# Nanobody variants against a VOC domain-containing protein

Target, a VOC domain-containing protein: MRARRITANLKVADVGAAKNFYSDYLGLSTEEFNMGWVARYTSPDTGANVQLVTHDATAAEDSVISVHTDDVDGAYEEARRLGYEIVHPITTEEWGVRRFLVRAPDGNVVNIVRHRD

Starting nanobody, numbered sequentially along the chain: EVQLVESGGGLVQPGRSLTLSCAASGFTVSNFYMGWYRQAPGKQRELVAAIYSGKIYYADSVKGRFTISRDNAKNSIYLQMNSLRPEDTALYYCARLNSGGFDIYEFVWGQGTQVTVSS

Structure prediction before any mutation:
Amino acid sequence: MRARRITANLKVADVGAAKNFYSDYLGLSTEEFNMGWVARYTSPDTGANVQLVTHDATAAEDSVISVHTDDVDGAYEEARRLGYEIVHPITTEEWGVRRFLVRAPDGNVVNIVRHRD
Amino acid sequence: EVQLVESGGGLVQPGRSLTLSCAASGFTVSNFYMGWYRQAPGKQRELVAAIYSGKIYYADSVKGRFTISRDNAKNSIYLQMNSLRPEDTALYYCARLNSGGFDIYEFVWGQGTQVTVSS
């Protein structure tokens, strides 16, 4: 598989309560989207960004990063062939992404996602 | 091909109402996270309201006063703005989030419609 982009998923108790450190101190002042359980804060000047996440809306475990790829179905089959642990089976989520969660051998949970074009 | 066209902005007195419309072409609005954003002079663009898969989000500053809705038959989204305040003065944009984008180029933006609230 080939990663296009990676973003950090930072666990927080409440997005609204947590956001000012990221938006104000870190200058990630653009709230690109907010779904309640996840929001993305991005620097308007540089494109640097993070996502603040309370808990994954549909998966049993939270991921530490989201990895965007153009071929998520191919990545899923490759992960299964290589014997990686699938934490969340590939699915098309109600918010418009197709994704699965995989556990790296080091224990980190990774969200592998493709966007609808 | 993909286009978002906002309308319904104008000059209104405080306490009055406006309805903004966003007509989409080249894609189906129900398949995407759709949002209303606003930008006041000298300020950063901010999210106002969003709708995706039957779920709705509002910024705290507009909650209880603004209502987002979607009409799938007209491939459009709307923003009903009640109890308008001078602080609501801004250029209002309709936007589509390309699912899973991680930079500002993964939004599709309309041209914006101006809302001015003043006595």

All structures and changes in binding were computed rather than measured.

## Design 1: Y57L

In the presence of Y57L, predicted binding appeared diminished relative to the starting design, which remained the incumbent. Y57, in the binder's CDR2, had rested against target N34 and hydrogen-bonded to it. The variant could not be placed reliably, but leucine lacks both the ring and the hydroxyl that probably supported this contact.

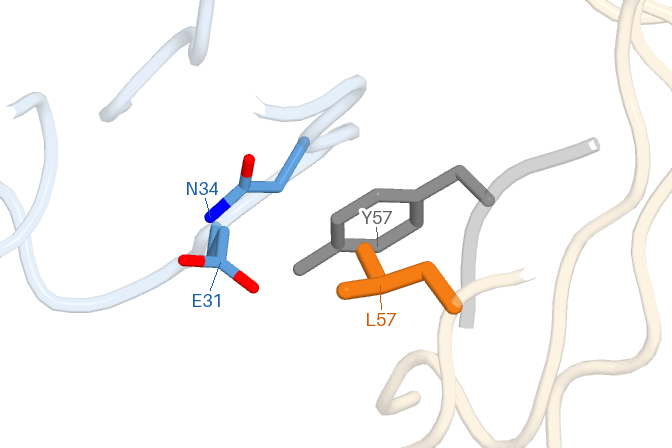
Y57L near target E31 and N34, with the old side chain gray, the new one orange and target residues blue. Throughout, dashed lines are the polar contacts of just the one model drawn; the text counts only contacts that most of the models share.

## Design 2: Y33H, Y52L, S53D

With Y33H, Y52L and S53D, predicted binding weakened. Binder Y33 (CDR1) had covered target F33, N34 and M35, while Y52 (CDR2) met target M35 and W95 and S53 grazed target E94. No dependable pose emerged. Smaller side chains may have reduced hydrophobic contact, and aspartate may have repelled E94, but these effects were not separable.

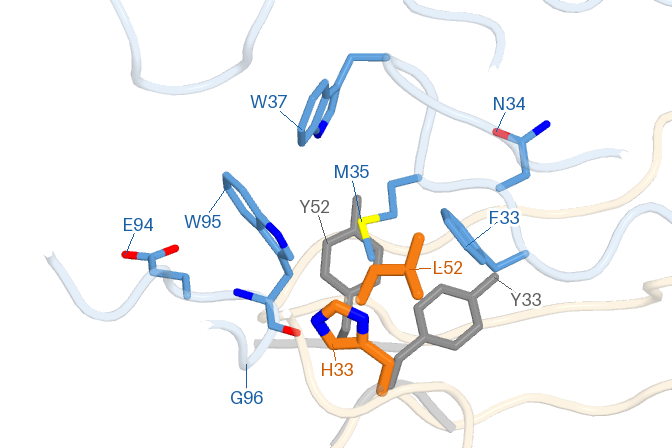
Y52L and Y33H overlaid on the earlier pose, near target F33, N34, M35 and W95.

## Design 3: N31I, Y57F, F102L

In the N31I, Y57F, F102L variant, the binder's predicted hold was about unchanged, and the incumbent was kept. N31 (CDR1) had lacked a steady partner, Y57 had met target N34, and F102 (CDR3) had touched target S66. A ring without a hydroxyl at 57 and a smaller hydrophobe at 102 may be tolerable, although the pose was uncertain and the edits could have offset one another.

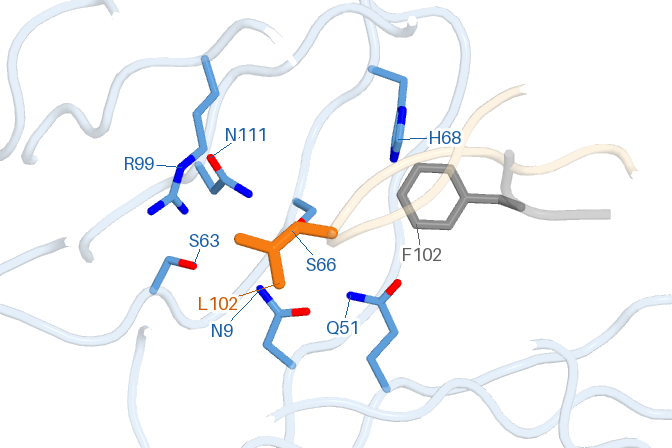
F102L overlaid on the earlier pose, near target N9, Q51 and S66.

## Design 4: F107N

Under F107N, modelled binding was worse. The ring of F107, in CDR3, had lain against target E32. The new geometry was unresolved, but a short polar amide probably could not replace that broad surface.

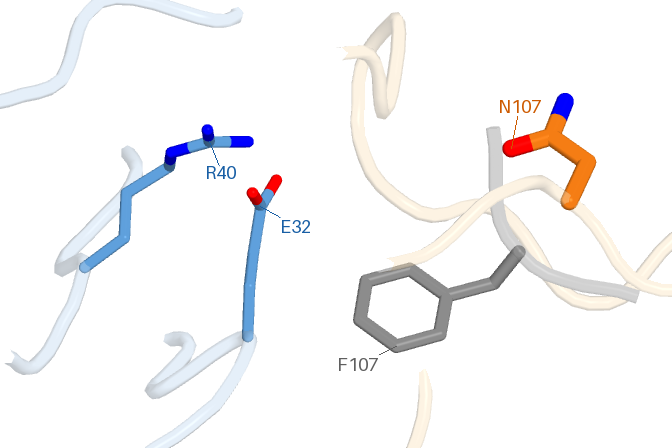
F107N beside target E32 and R40.

## Design 5: N31Y

N31Y was predicted to disfavor complex formation. Binder N31 had made no persistent contact and the variant had no reliable placement, so the contacts did not explain the loss.

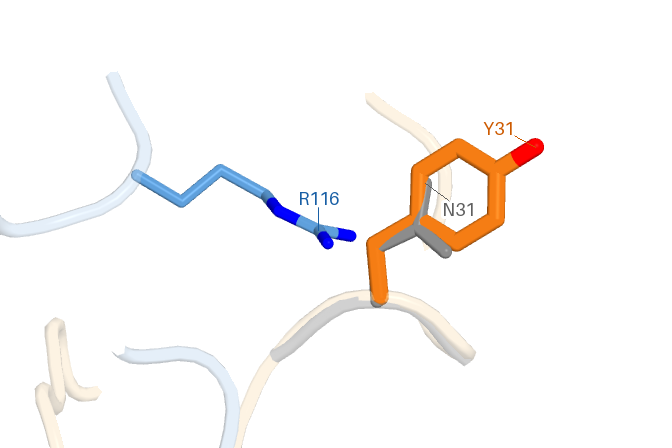
N31Y overlaid on the earlier pose, near target R116.

## Design 6: Y33N

As a variant of the incumbent, Y33N was a weaker predicted binder. Binder Y33 had spanned target F33, N34 and M35 and hydrogen-bonded to the N34 backbone. Although the new pose was uncertain, asparagine was probably too short and polar to cover this largely hydrophobic stretch.

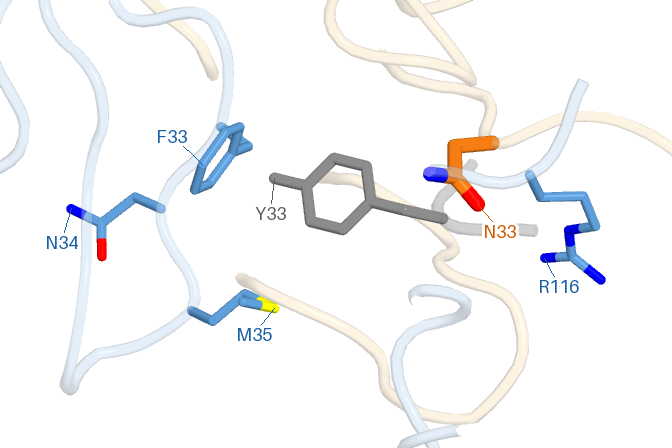
Y33N beside target F33, N34 and M35.

## Design 7: Y52R, I104L

In the presence of Y52R and I104L, computed binding appeared diminished. Binder Y52 had leaned on target M35 and W95, whereas I104 (CDR3) only brushed target E32. Putting a charge against those hydrophobic residues was a plausible cost, but the edits were not separated and the model settled on no clear arrangement.

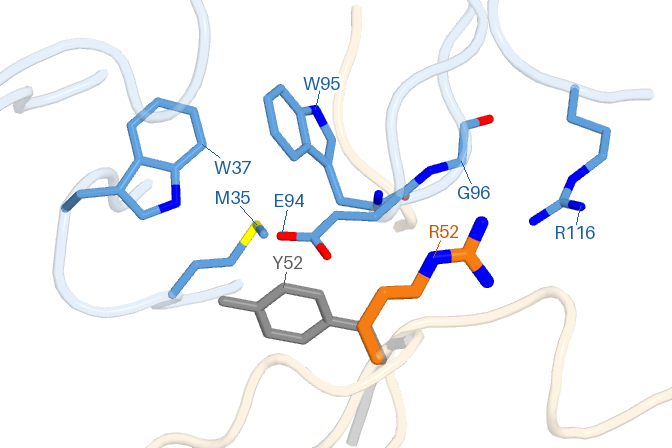
Y52R near target M35, W37, E94 and W95.

## Design 8: K55S, S99G

With K55S and S99G, predicted binding improved, and this design became the incumbent. Position 55 (CDR2) had no lasting contact before or after. S99 (CDR3) had skimmed target W95, G96, V97 and H115, and glycine kept these light contacts except with G96. The contacts thus did not explain the gain, though glycine may have let CDR3 adopt a more suitable backbone shape.

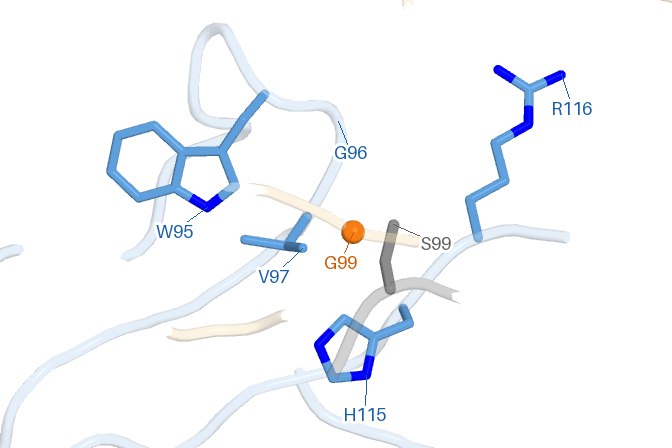
S99G near target W95, G96, V97 and H115.

## Design 9: Y57R, G101D, F102W

In the Y57R, G101D, F102W variant, the predicted hold was far weaker. In the new incumbent, Y57 hydrogen-bonded to target E31 and touched N34, and G101 (CDR3) lay close to target F33, M35, W37, V38 and W95. Binder F102 met target N9, W37 and D56, with a backbone hydrogen bond to Q51. The variant gave no trustworthy pose. A charge in hydrophobic surroundings at 101, extra bulk at 102 and the lost ring at 57 could each have contributed.

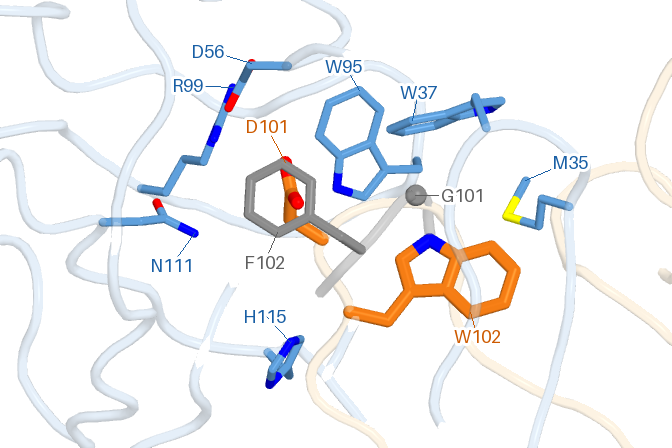
F102W and G101D overlaid on the earlier pose, near target M35, W37, D56 and W95.

## Design 10: G99A, D103E

Under G99A and D103E, predicted binding was worse. D103 (CDR3) had rested on target V113 and H115, with a backbone hydrogen bond to H115; the longer glutamate bonded to target S66 and N111 instead. Binder A99 gained a backbone hydrogen bond to target W95, and binder Y105 reached target H68. These additions apparently did not make up for the lost contacts at 103, the lost flexibility at 99, or both.

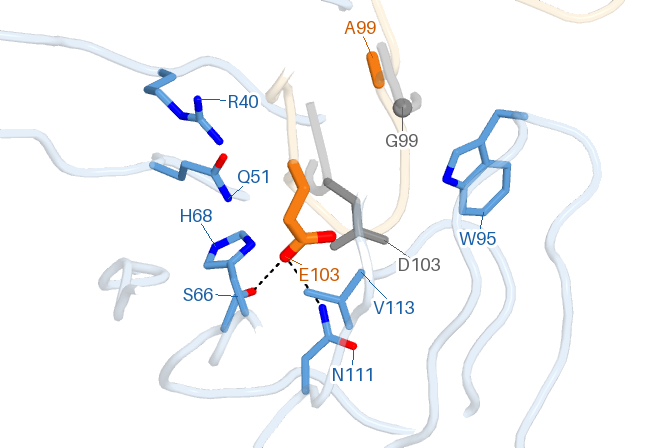
D103E and G99A near target S66, W95, N111 and V113.

## Design 11: F102Y, Y105N, F107H

Together, F102Y, Y105N and F107H were predicted to strongly disfavor complex formation. The three CDR3 rings had all engaged the target: F102 at N9, W37 and D56, Y105 at R5 and H115, and F107 at E32. The new contacts could not be assigned, but making all three positions more polar may have undermined their packing.

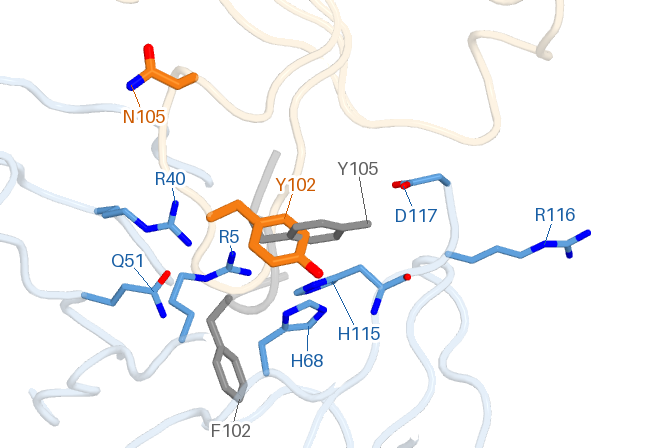
F102Y and Y105N overlaid on the earlier pose, near target R5, Q51 and H115.

## Design 12: Y57E, Y105S

The variant carrying Y57E and Y105S was a far weaker predicted binder than the incumbent. It removed one tyrosine from target E31 and N34 and another from target R5 and H115. Its placement was unreliable, but losing both rings was probably costly, and binder E57 may also have repelled target E31.

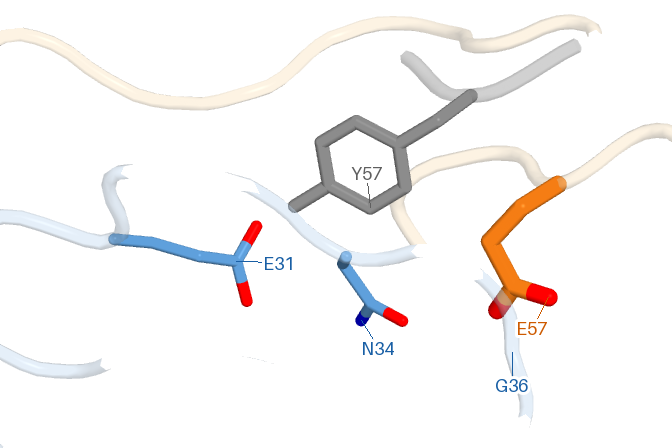
Y57E near target E31, N34 and G36.

## Design 13: F102K, Y105V

In the presence of F102K and Y105V, modelled binding appeared greatly diminished. No convincing complex was obtained. Lysine may have been costly to bury where F102 had sat, despite nearby target D56, and valine offered less surface than tyrosine to target R5 and H115.

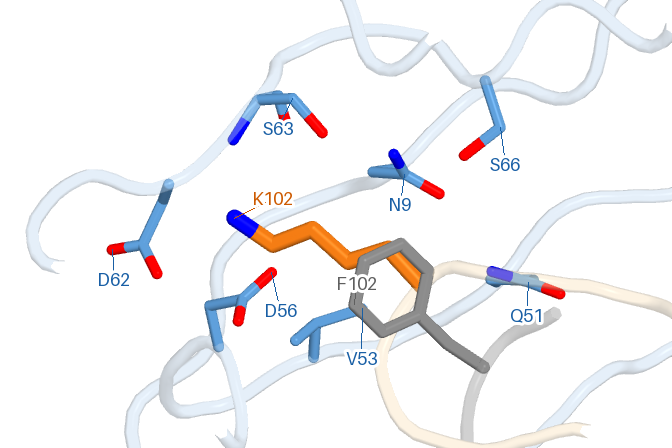
F102K near target N9, Q51, V53 and D56.

## Design 14: F102V

With F102V, predicted binding improved greatly, and this design became the incumbent. Valine kept the contact with target N9 and the backbone hydrogen bond to Q51 but gave up W37 and D56. Elsewhere, binder A50 and Y57 reached target M35 and binder Y52 bonded to target E94, while binder Y33 lost its contact with target F33 and its bond to the N34 backbone. A compact hydrophobe probably fitted this site better than a ring, letting the interface resettle.

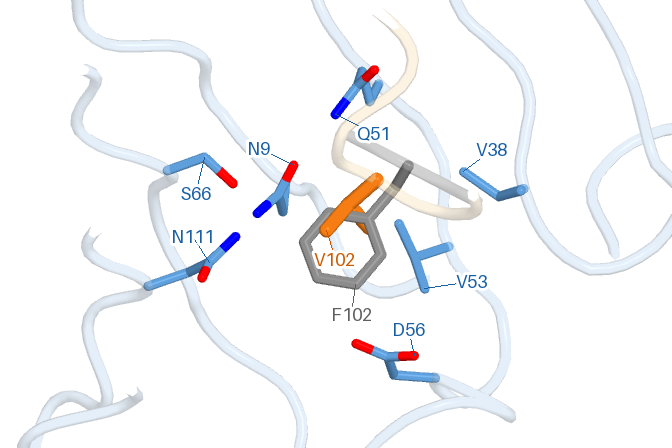
F102V near target N9, Q51, V53 and D56.

## Design 15: G101W

In the G101W variant, the computed hold was far weaker. Glycine had only grazed target F33, W37 and V38, whereas tryptophan pressed against W37, H55, D56, A57 and W95. Binder Y52 exchanged its bond to target E94 for contacts with M35 and W37, and binder Y105 lost target R116. The bulky ring may have gained its own contacts by disturbing the wider fit.

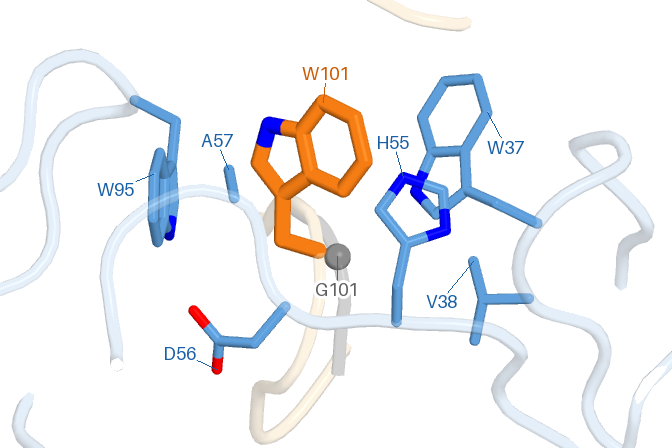
G101W near target W37, H55, D56, A57 and W95.

## Design 16: S55W, V102Q, I104Y

Under S55W, V102Q and I104Y, predicted binding was far worse. Binder W55 covered target N34, M35 and G36, where serine had only brushed M35, and binder Q102 added hydrogen bonds to target N9, S63 and S66. However, I104 had lain against target F33 with a backbone hydrogen bond to R40, and tyrosine met R5 and H115 instead. The bonds from binder Y52 to target E94 and binder Y57 to target N34 also disappeared. These losses, or the burial of a polar group at 102, may have outweighed the gains.

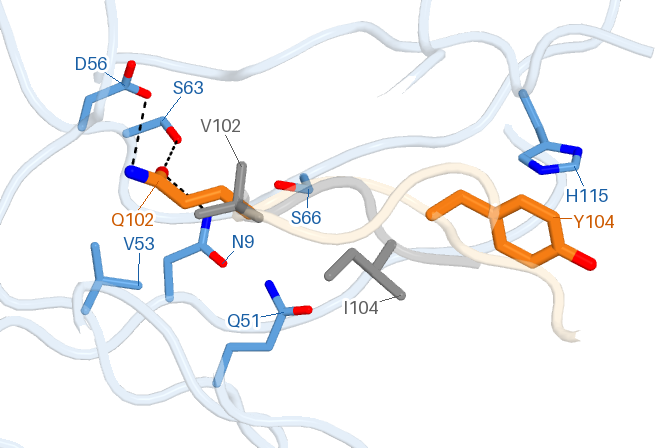
V102Q and I104Y near target N9, Q51, S63, S66 and H115.

## Design 17: Y52F, S53R, L97G

Y52F, S53R and L97G together were predicted to favor complex formation, and this design became the incumbent. Binder Y52 had hydrogen-bonded to target E94; phenylalanine instead settled against M35, T58 and W95. Where S53 had lacked a partner, arginine formed a salt bridge with target E94 and lay against W95. L97G (CDR3) removed a marginal contact with target F33.

Binder N31, F32 and Y33 gained contacts with target E94, W95 and F33, respectively. Meanwhile A50 lost target M35, V102 lost target N9, and Y57 lost its bond to target N34. Dividing the hydrophobic and polar roles between positions 52 and 53 may have helped, though no edit was tested alone.

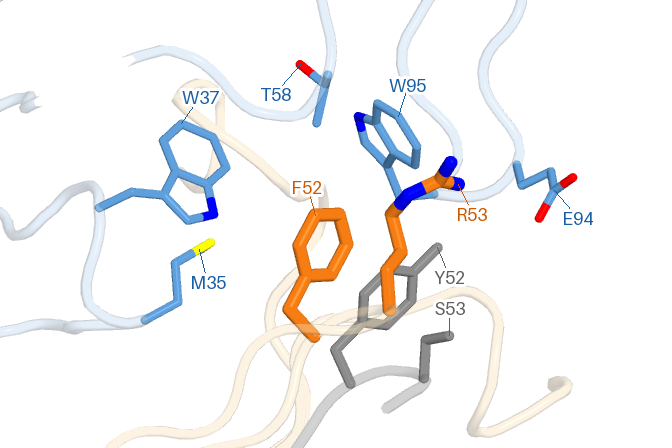
Y52F and S53R near target M35, T58, E94 and W95.

## Final design and target preferences

Design 17 was the best overall, carrying Y52F, S53R, K55S, L97G, S99G and F102V. It was predicted to bind far better than the start, with a confidently modelled interface.

Final sequence: EVQLVESGGGLVQPGRSLTLSCAASGFTVSNFYMGWYRQAPGKQRELVAAIFRGSIYYADSVKGRFTISRDNAKNSIYLQMNSLRPEDTALYYCARGNGGGVDIYEFVWGQGTQVTVSS

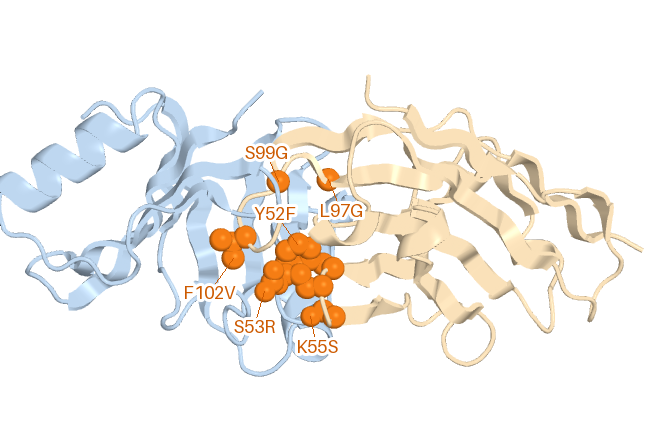
The final complex, with the target pale blue, the binder pale orange and side chains that differ from the start as orange spheres.

The predictions favored aromatic binder residues at 33, 52, 57 and 107, covering the target's E32 to M35 stretch and W95. Single non-aromatic replacements at 33, 57 and 107 each lowered predicted binding. Combined edits also supported tyrosine at 105, against target R5 and H115, and arginine at 53, opposite target E94. Framework residues Y37, Q44 and L47 added contacts but were never varied.

In CDR3, the clearest preference was for a compact hydrophobe, valine, at 102. The models also favored glycine at 101 and, less certainly, glycine at 99, aspartate at 103 and isoleucine at 104. This loop made backbone hydrogen bonds from binder 100, 102, 103 and 104 to target W95, Q51, H115 and R40, respectively, which small side chains probably helped accommodate.

The predictions argued against bulk at 101 and against stripping away the rings at 33, 52, 57, 105 and 107. Larger rings and polar or charged residues at 102 also fared poorly, though only tried alongside other edits. Added contacts did not by themselves improve predicted binding; preserving the surrounding fit appeared to matter more.